The target is the RND efflux pump membrane fusion protein barrel-sandwich domain-containing protein from Streptomyces.

Target sequence: MGAVYGMLGAVLMGSAAIPAHADGTTPSPSVKDPSTAVPDAEISTGPSASGTIESLTSRSLSFTTEGTITTVKVKAGQKVAKGDVLAQLDSTEAVESKEAAYASYLVACETLEEAESGTESYNKAYASFIKARNAYRKAQRAVDGTKIIAPFAGTVTAVDAEAGQSVARGAAVLTLTDLSALQVSADFTEADVVKLRDGQKATVSFGALNTSVKGTVSSVSPVPVASEGSGSGTGGGMQQSSTQVVRYTVLVSLDSVPATVRAGQVVTVEVQA

Starting minibinder sequence: NKRKKLFISLSKQVLKLLKRKIKKFRKKHGDKAAEMAKAMLKIVDDLMDAVDGADNPRAHLLNVYKTYRAFIKIIKAA

A model of the two together, with the target as the first chain:
Amino acid sequence: MGAVYGMLGAVLMGSAAIPAHADGTTPSPSVKDPSTAVPDAEISTGPSASGTIESLTSRSLSFTTEGTITTVKVKAGQKVAKGDVLAQLDSTEAVESKEAAYASYLVACETLEEAESGTESYNKAYASFIKARNAYRKAQRAVDGTKIIAPFAGTVTAVDAEAGQSVARGAAVLTLTDLSALQVSADFTEADVVKLRDGQKATVSFGALNTSVKGTVSSVSPVPVASEGSGSGTGGGMQQSSTQVVRYTVLVSLDSVPATVRAGQVVTVEVQA
Amino acid sequence: NKRKKLFISLSKQVLKLLKRKIKKFRKKHGDKAAEMAKAMLKIVDDLMDAVDGADNPRAHLLNVYKTYRAFIKIIKAA
């Protein structure tokens, strides 16, 4: 089962994802000679920090019932639309049960339609109708539970199961991620964060790709990153560990997403002052 | 086996229900509906006669459902 990692305190409390270069991860001093050829000719002097690419929406998908997978209709890297069927269990028994329940439902509907309101015959027919309707609805839900349907448009980023495999209810089968909704999460020092406001322009550099893109600060967290210690956040002075620098999460939206970008990739964010 | 017998029983139940609805339709609309009701009842009777001998009782039930829905649509449109 894939864990859903929140970008809130619990995950942040458990990890120091960025080592000691957080207050100046780029060794590029702003006074360097402007004749540097490749990037923008202007020297940037704004605050900078190391960050990671994250998806706004990522979902681990599973069947709502157990069974044997008959088909996995997607591969890792494949784009899908909302409502696409991504995987299928053997649905033979569920479908047959639904078909049988439908006949009972039709009979109960007719019996109720013929019964005269205010009679014992009507009361019995109504009880039978409710029972048959509920059985039919349950059978339909069982059929629906044999399929994984994309809850949103996105890209399949992992496939954890294959046709012929037996799976338990809720076992992770695949992960669907909205790669058009990427952002950068960077933790700035307290000193740097006081200079930041929503709407400021930023440059996001991908060192491994030797590429940069423009972005915009979309939020500055009003609370610090929870420090890793014996306490979770504000408890009894435990967050006052002298081994941790106080940092604030800044989210930066990207104007464009290069085709080679992956969630979790490390980047450098420089915000224009 | 038991599942095949179930599908046969269900087909018969739905066809009996449909036959009753067609007969009600004929009574309600009189001579205007007589030829249509006669044609529909013939189809229902043919489906009923084939129930016990169907090679695939599940497939026959699905045909019965399809016929039921089609005829109910005609009856309600009249």

Every structure and binding outcome described here is predicted by computation, and none has been measured.

What happens when Tyr65, in the binder's third helix, becomes isoleucine? The Tyr65Ile design is expected to be a stronger binder and becomes the parent sequence. Tyrosine lies against the target's Glu99, Tyr102, Ala103 and Leu106 and hydrogen bonds to the backbone of Glu99 and Ala103, while isoleucine keeps only Tyr102. Elsewhere, binder Arg3, Leu10 and Leu61 gain contacts with target Ser97, Ser104 and Ala103, respectively, although binder Val14 and Leu17 draw away from target Leu106. The smaller side chain may let the helices settle together better.

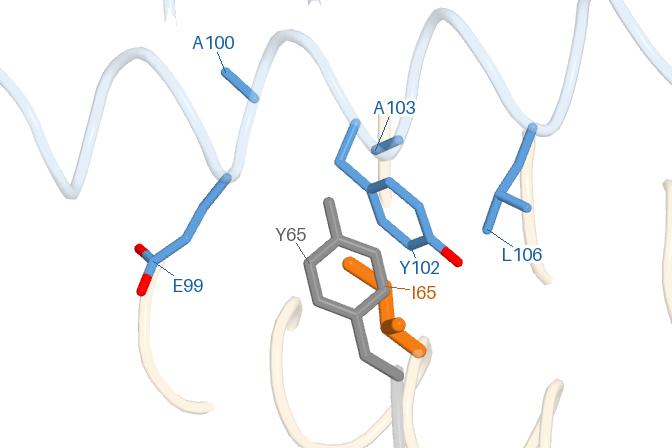
Tyr65Ile is shown with the old side chain in gray, the new one in orange, and target Glu99, Ala100, Tyr102, Ala103 and Leu106 in blue. Each close-up shows one of several predicted models, with close polar atoms joined by dashes; the text goes by what most predictions agree on, which may be fewer bonds.

How does Arg58His, in the same binder helix, compare? It is predicted to be neutral, so the parent stays. Both side chains touch target Glu96, and the salt bridge to target Glu99 becomes a hydrogen bond, which may be an adequate substitute.

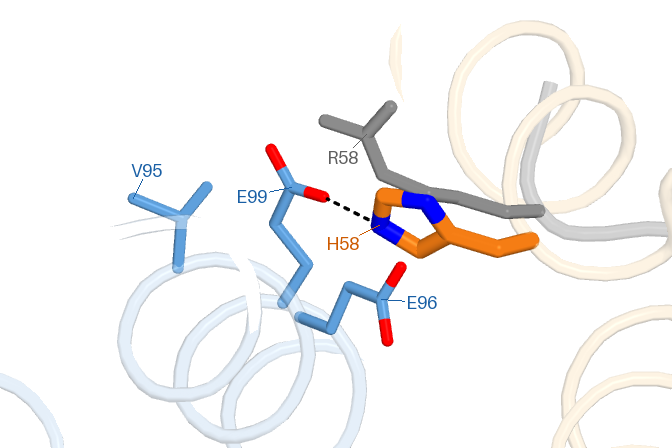
Arg58His is shown beside target Val95, Glu96 and Glu99.

What does Leu10Met do in the binder's first helix? This design comes out behind in the prediction. Leucine rests on target Ala100, Ala103 and Ser104, whereas methionine meets only the latter two. These small residues bring the binder close to the target's backbone, where a longer side chain may be awkward to fit.

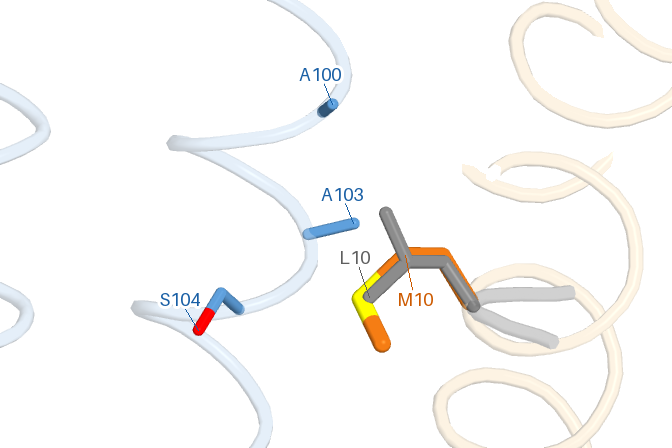
Leu10Met is shown with target Ala100, Ala103 and Ser104.

What follows from Arg3Ala, near the start of the binder? The predicted effect is negative. In the parent sequence, arginine forms a salt bridge with target Glu93 and a hydrogen bond with Ser97. Alanine makes no lasting contact with the target, and the loss of these polar links probably explains the result.

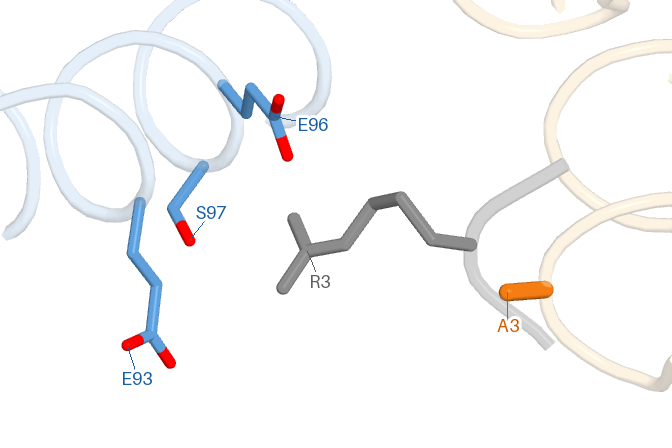
Arg3Ala is shown near target Glu93, Glu96 and Ser97.

How does the binder fare with Leu61Arg in its third helix? The replacement is strongly disfavored by the calculation. Leucine sits against target Ala103, and the arginine design cannot be placed reliably on the target. There are therefore no new contacts to read, but burying a long, charged side chain against a methyl group is likely to be costly.

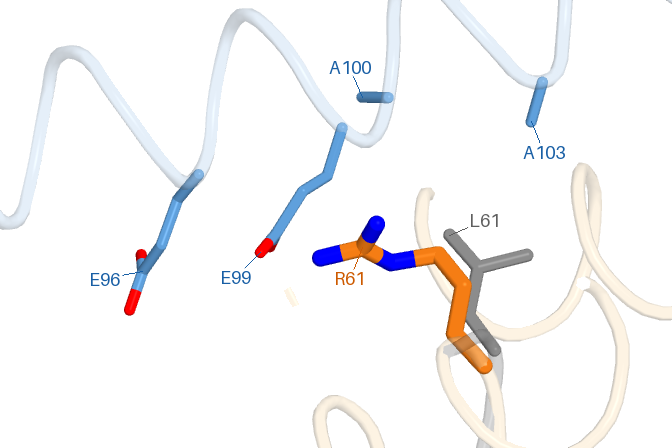
Leu61Arg is laid onto the parent's pose, with target Glu96, Glu99, Ala100 and Ala103.

What about an aromatic ring at binder position 10? The Leu10Phe design is expected to be a much weaker binder. Leucine's fit over target Ala100, Ala103 and Ser104 gives way to a complex with no dependable arrangement. One plausible reading is that the rigid ring needs more room than this spot offers.

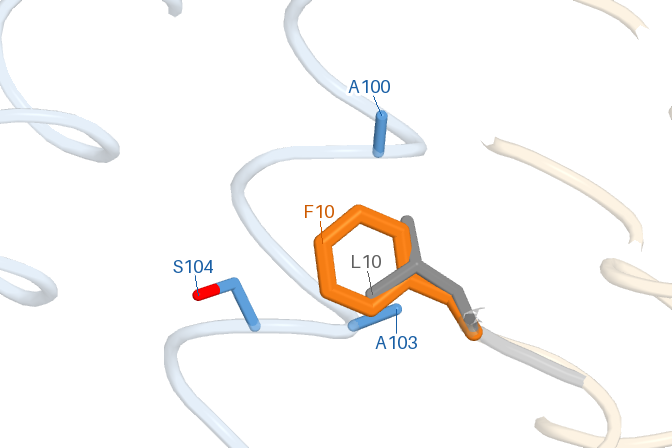
Leu10Phe is shown with target Ala100, Ala103 and Ser104.

How does a small polar residue do at binder position 3? Arg3Ser is predicted to be deleterious. Serine can form hydrogen bonds but appears too short to replace arginine's links to target Glu93 and Ser97. A new salt bridge between binder Arg58 and target Glu96 does not make up the difference.

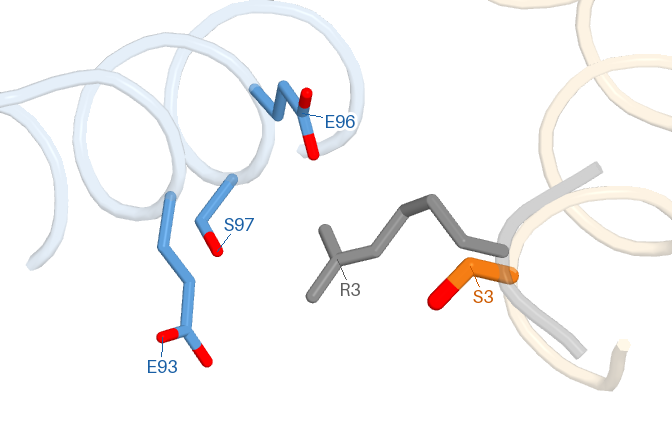
Arg3Ser appears alongside target Glu93, Glu96 and Ser97.

What if the binder's Leu10 is shortened to alanine? Leu10Ala comes out level in the prediction, and the parent keeps leucine. Alanine only grazes target Ala100 and Ala103 and no longer reaches Ser104. Among other shifts, binder Phe7 picks up target Ala100 and binder Leu17 picks up target Val107, which may compensate. The position seems to tolerate lost bulk better than added bulk.

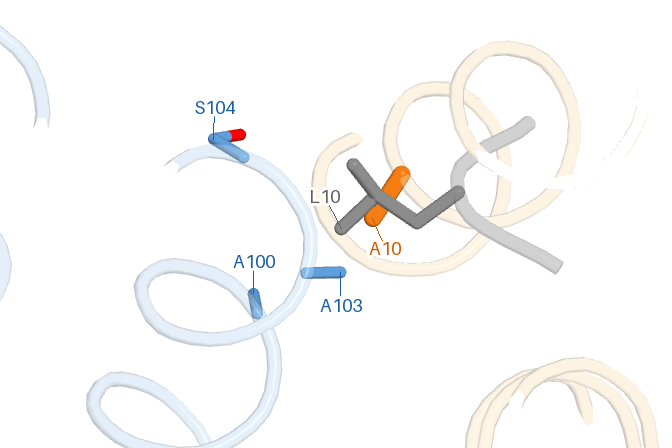
Leu10Ala is shown facing target Ala100, Ala103 and Ser104.

What is the effect of Gln13Tyr in the binder's first helix? The design falls far behind in the prediction. Glutamine just brushes target Val107, and with tyrosine no trustworthy binding arrangement emerges. The ring might crowd the edge of the interface, but so slight an original contact does not explain so large an effect.

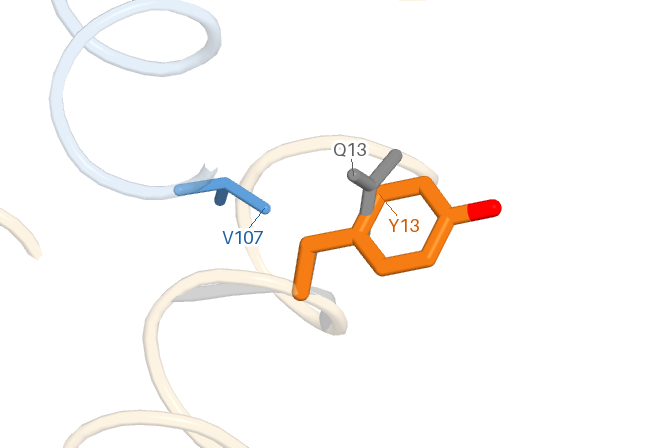
Gln13Tyr is laid onto the parent's pose beside target Val107.

Where does Arg3Asn leave the binder? It is disfavored by the calculation. The short, neutral amide holds neither target Glu93 nor Ser97, and binder Lys21 also loses its packing against target Glu110. Polarity alone seems insufficient without arginine's reach and charge.

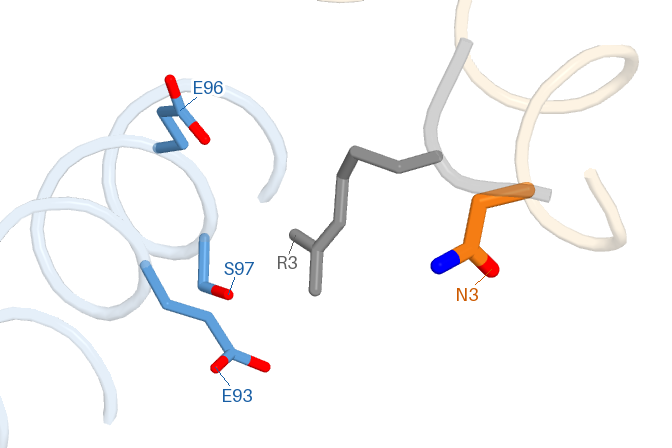
Arg3Asn is shown with target Glu93, Glu96 and Ser97.

How does leucine's isomer compare at binder position 10? The predicted effect of Leu10Ile is negative. Isoleucine retains target Ala100 and Ala103 but misses Ser104, and binder Leu61 parts from target Ala103. Alanine gives up those same contacts without penalty, so the likelier cause is shape: a branch next to the backbone may sit poorly in this close space.

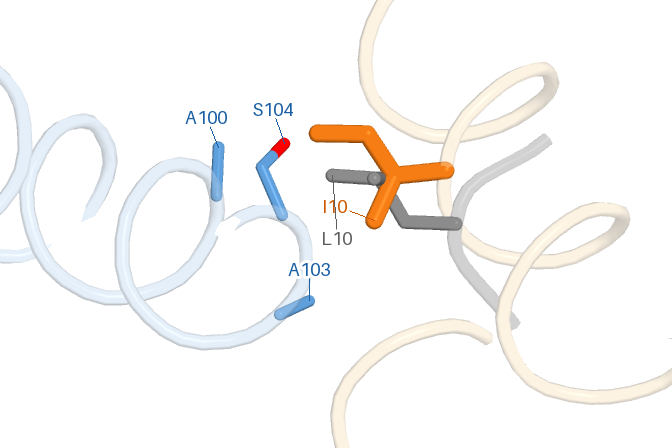
Leu10Ile appears with target Ala100, Ala103 and Ser104.

What happens with glycine at binder position 3? Arg3Gly is expected to give a weaker binder. The links to target Glu93 and Ser97 disappear, and a new contact between binder Gln13 and target Val107 does not offset them. Alanine, serine, asparagine and glycine all share this loss, which points to the missing arginine as the cause.

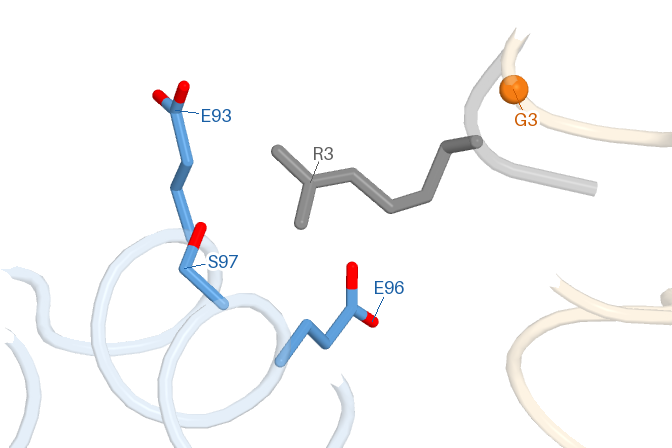
Arg3Gly is shown beside target Glu93, Glu96 and Ser97.

What does a negative charge in a binder loop do, as in Asn56Asp? The calculation favors neither version, and the parent is unchanged. Neither residue stays in touch with the target, consistent with a position outside the interface. Binder Arg3 loses its hydrogen bond to target Ser97 at no evident cost, suggesting that its salt bridge matters more.

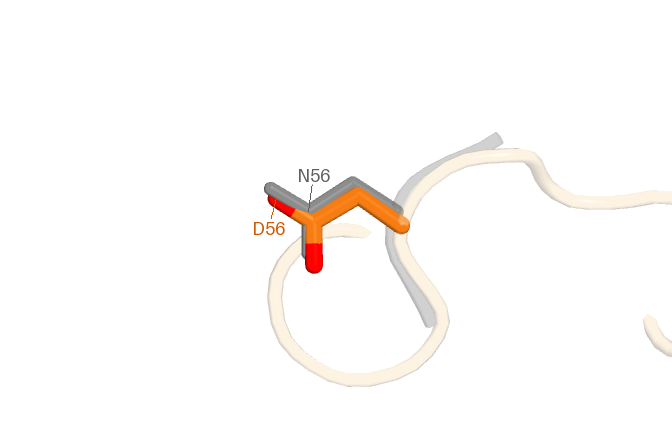
Asn56Asp is shown with no target residue close enough to be drawn.

How does Leu6Gln, in the binder's first helix, turn out? It is favored by the calculation and joins Tyr65Ile in the parent sequence. Glutamine lies against target Ala100 just as leucine does, so that contact does not explain the gain. Nearby, binder Phe7 gains target Ala100, and binder Arg3 trades its hydrogen bond to target Ser97 for packing against Glu96 and Ser97. This end of the helix may now sit more snugly.

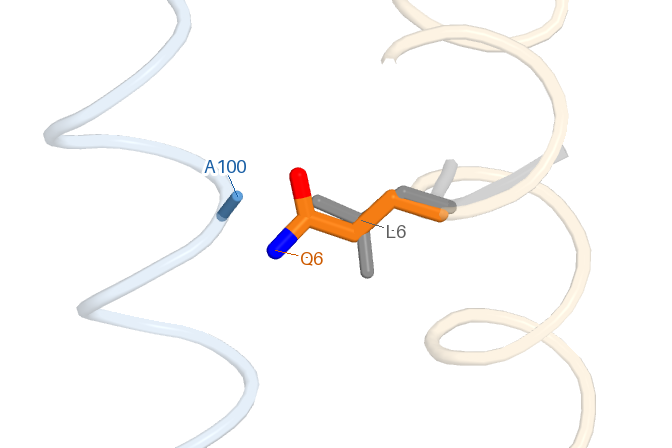
Leu6Gln is shown next to target Ala100.

What comes of Val14Met, further along that binder helix? The replacement is predicted to be beneficial and is carried into the parent sequence. In the preceding parent, valine touches only target Leu106, while methionine spans Ala103, Leu106 and Val107. Its flexible, nonpolar chain probably covers this hydrophobic patch more fully. Binder Lys21, Arg69 and Ile72 also gain packing against target Glu114, Leu106 and Glu110, respectively, though binder Tyr68 loses a hydrogen bond to that last glutamate.

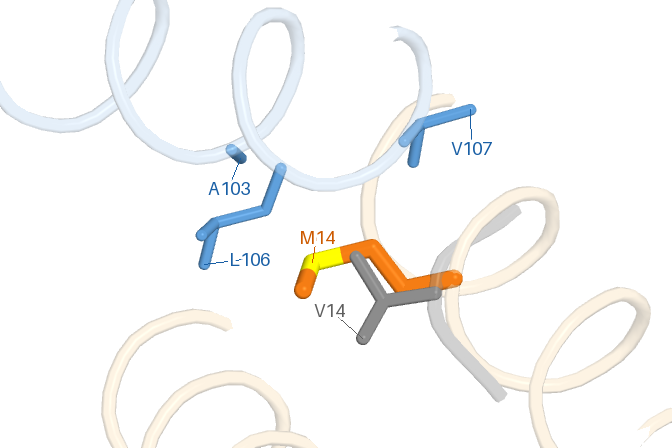
Val14Met is shown with target Ala103, Leu106 and Val107.

What does Ile72Thr change in the binder's third helix? The predicted effect is negligible, and isoleucine stays. Threonine gives up the contact with target Glu110, and binder Lys76 loses its salt bridge to that residue, among other losses. Binder Tyr68 regains its hydrogen bond there, so the changes may roughly cancel.

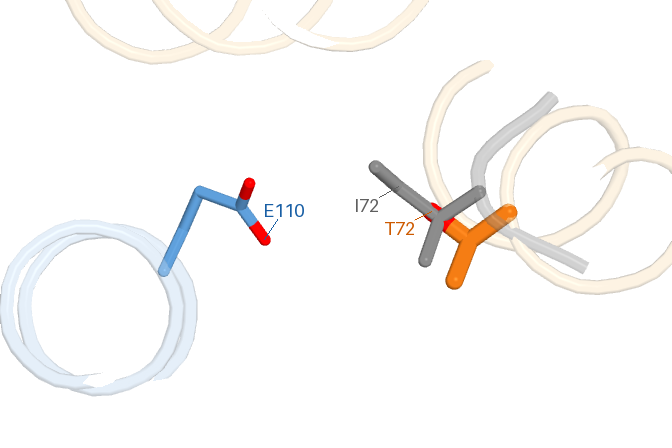
Ile72Thr is shown beside target Glu110.

How does the binder respond to Leu17Glu in its first helix? The design is predicted to bind about as well as the parent, which is retained. Leucine lies against target Val107 and Glu110, whereas glutamate only skims Val107. An acid near the target's glutamates might seem costly, and the contacts do not explain the tolerance, though the side chain may turn toward solvent.

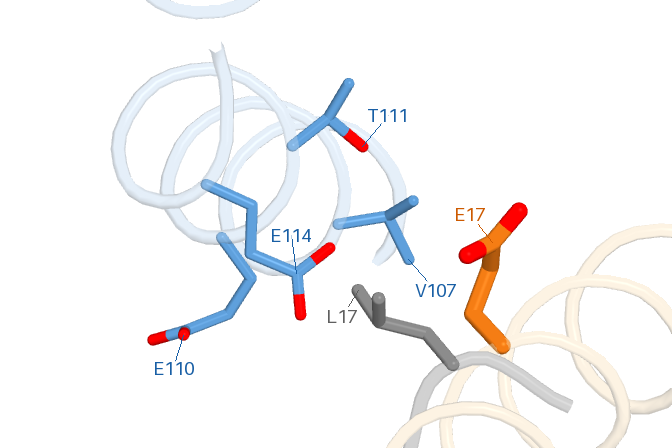
Leu17Glu is shown with target Val107, Glu110, Thr111 and Glu114.

The best design overall combines Leu6Gln, Val14Met and Tyr65Ile. It is expected to be a much stronger binder than the starting design, and its interface is modelled with confidence.

Final sequence: NKRKKQFISLSKQMLKLLKRKIKKFRKKHGDKAAEMAKAMLKIVDDLMDAVDGADNPRAHLLNVIKTYRAFIKIIKAA

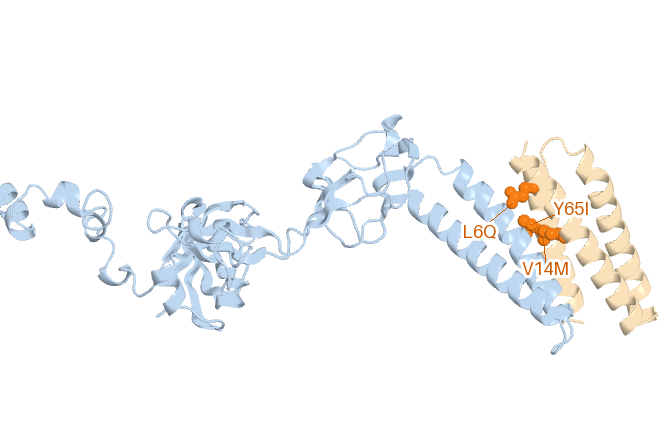
The whole final complex is shown with the target in pale blue, the binder in pale orange, and the side chains changed by Leu6Gln, Val14Met and Tyr65Ile as orange spheres.

The predictions favor a binder that lays two helices along the target's helical stretch from Glu93 to Glu114, with well-fitted nonpolar side chains in the middle. On the binder, that means methionine at 14 over target Ala103, Leu106 and Val107, isoleucine in preference to tyrosine at 65, and leucine at 61. Position 10 suits leucine or alanine, and glutamine is preferred to leucine at 6.

Around this core, the favored design meets the target's glutamates with long, positive side chains. Binder Arg3, paired with target Glu93, has the clearest support. Binder Arg20, Lys21 and Lys76 form salt bridges to the cluster of target Glu110, Glu113 and Glu114, although no replacement tests them directly. Binder positions 17, 56, 58 and 72 each tolerate the one alternative tried. The predictions argue against short residues at binder position 3 and methionine or isoleucine at 10, and most strongly against phenylalanine at 10, tyrosine at 13 and arginine at 61.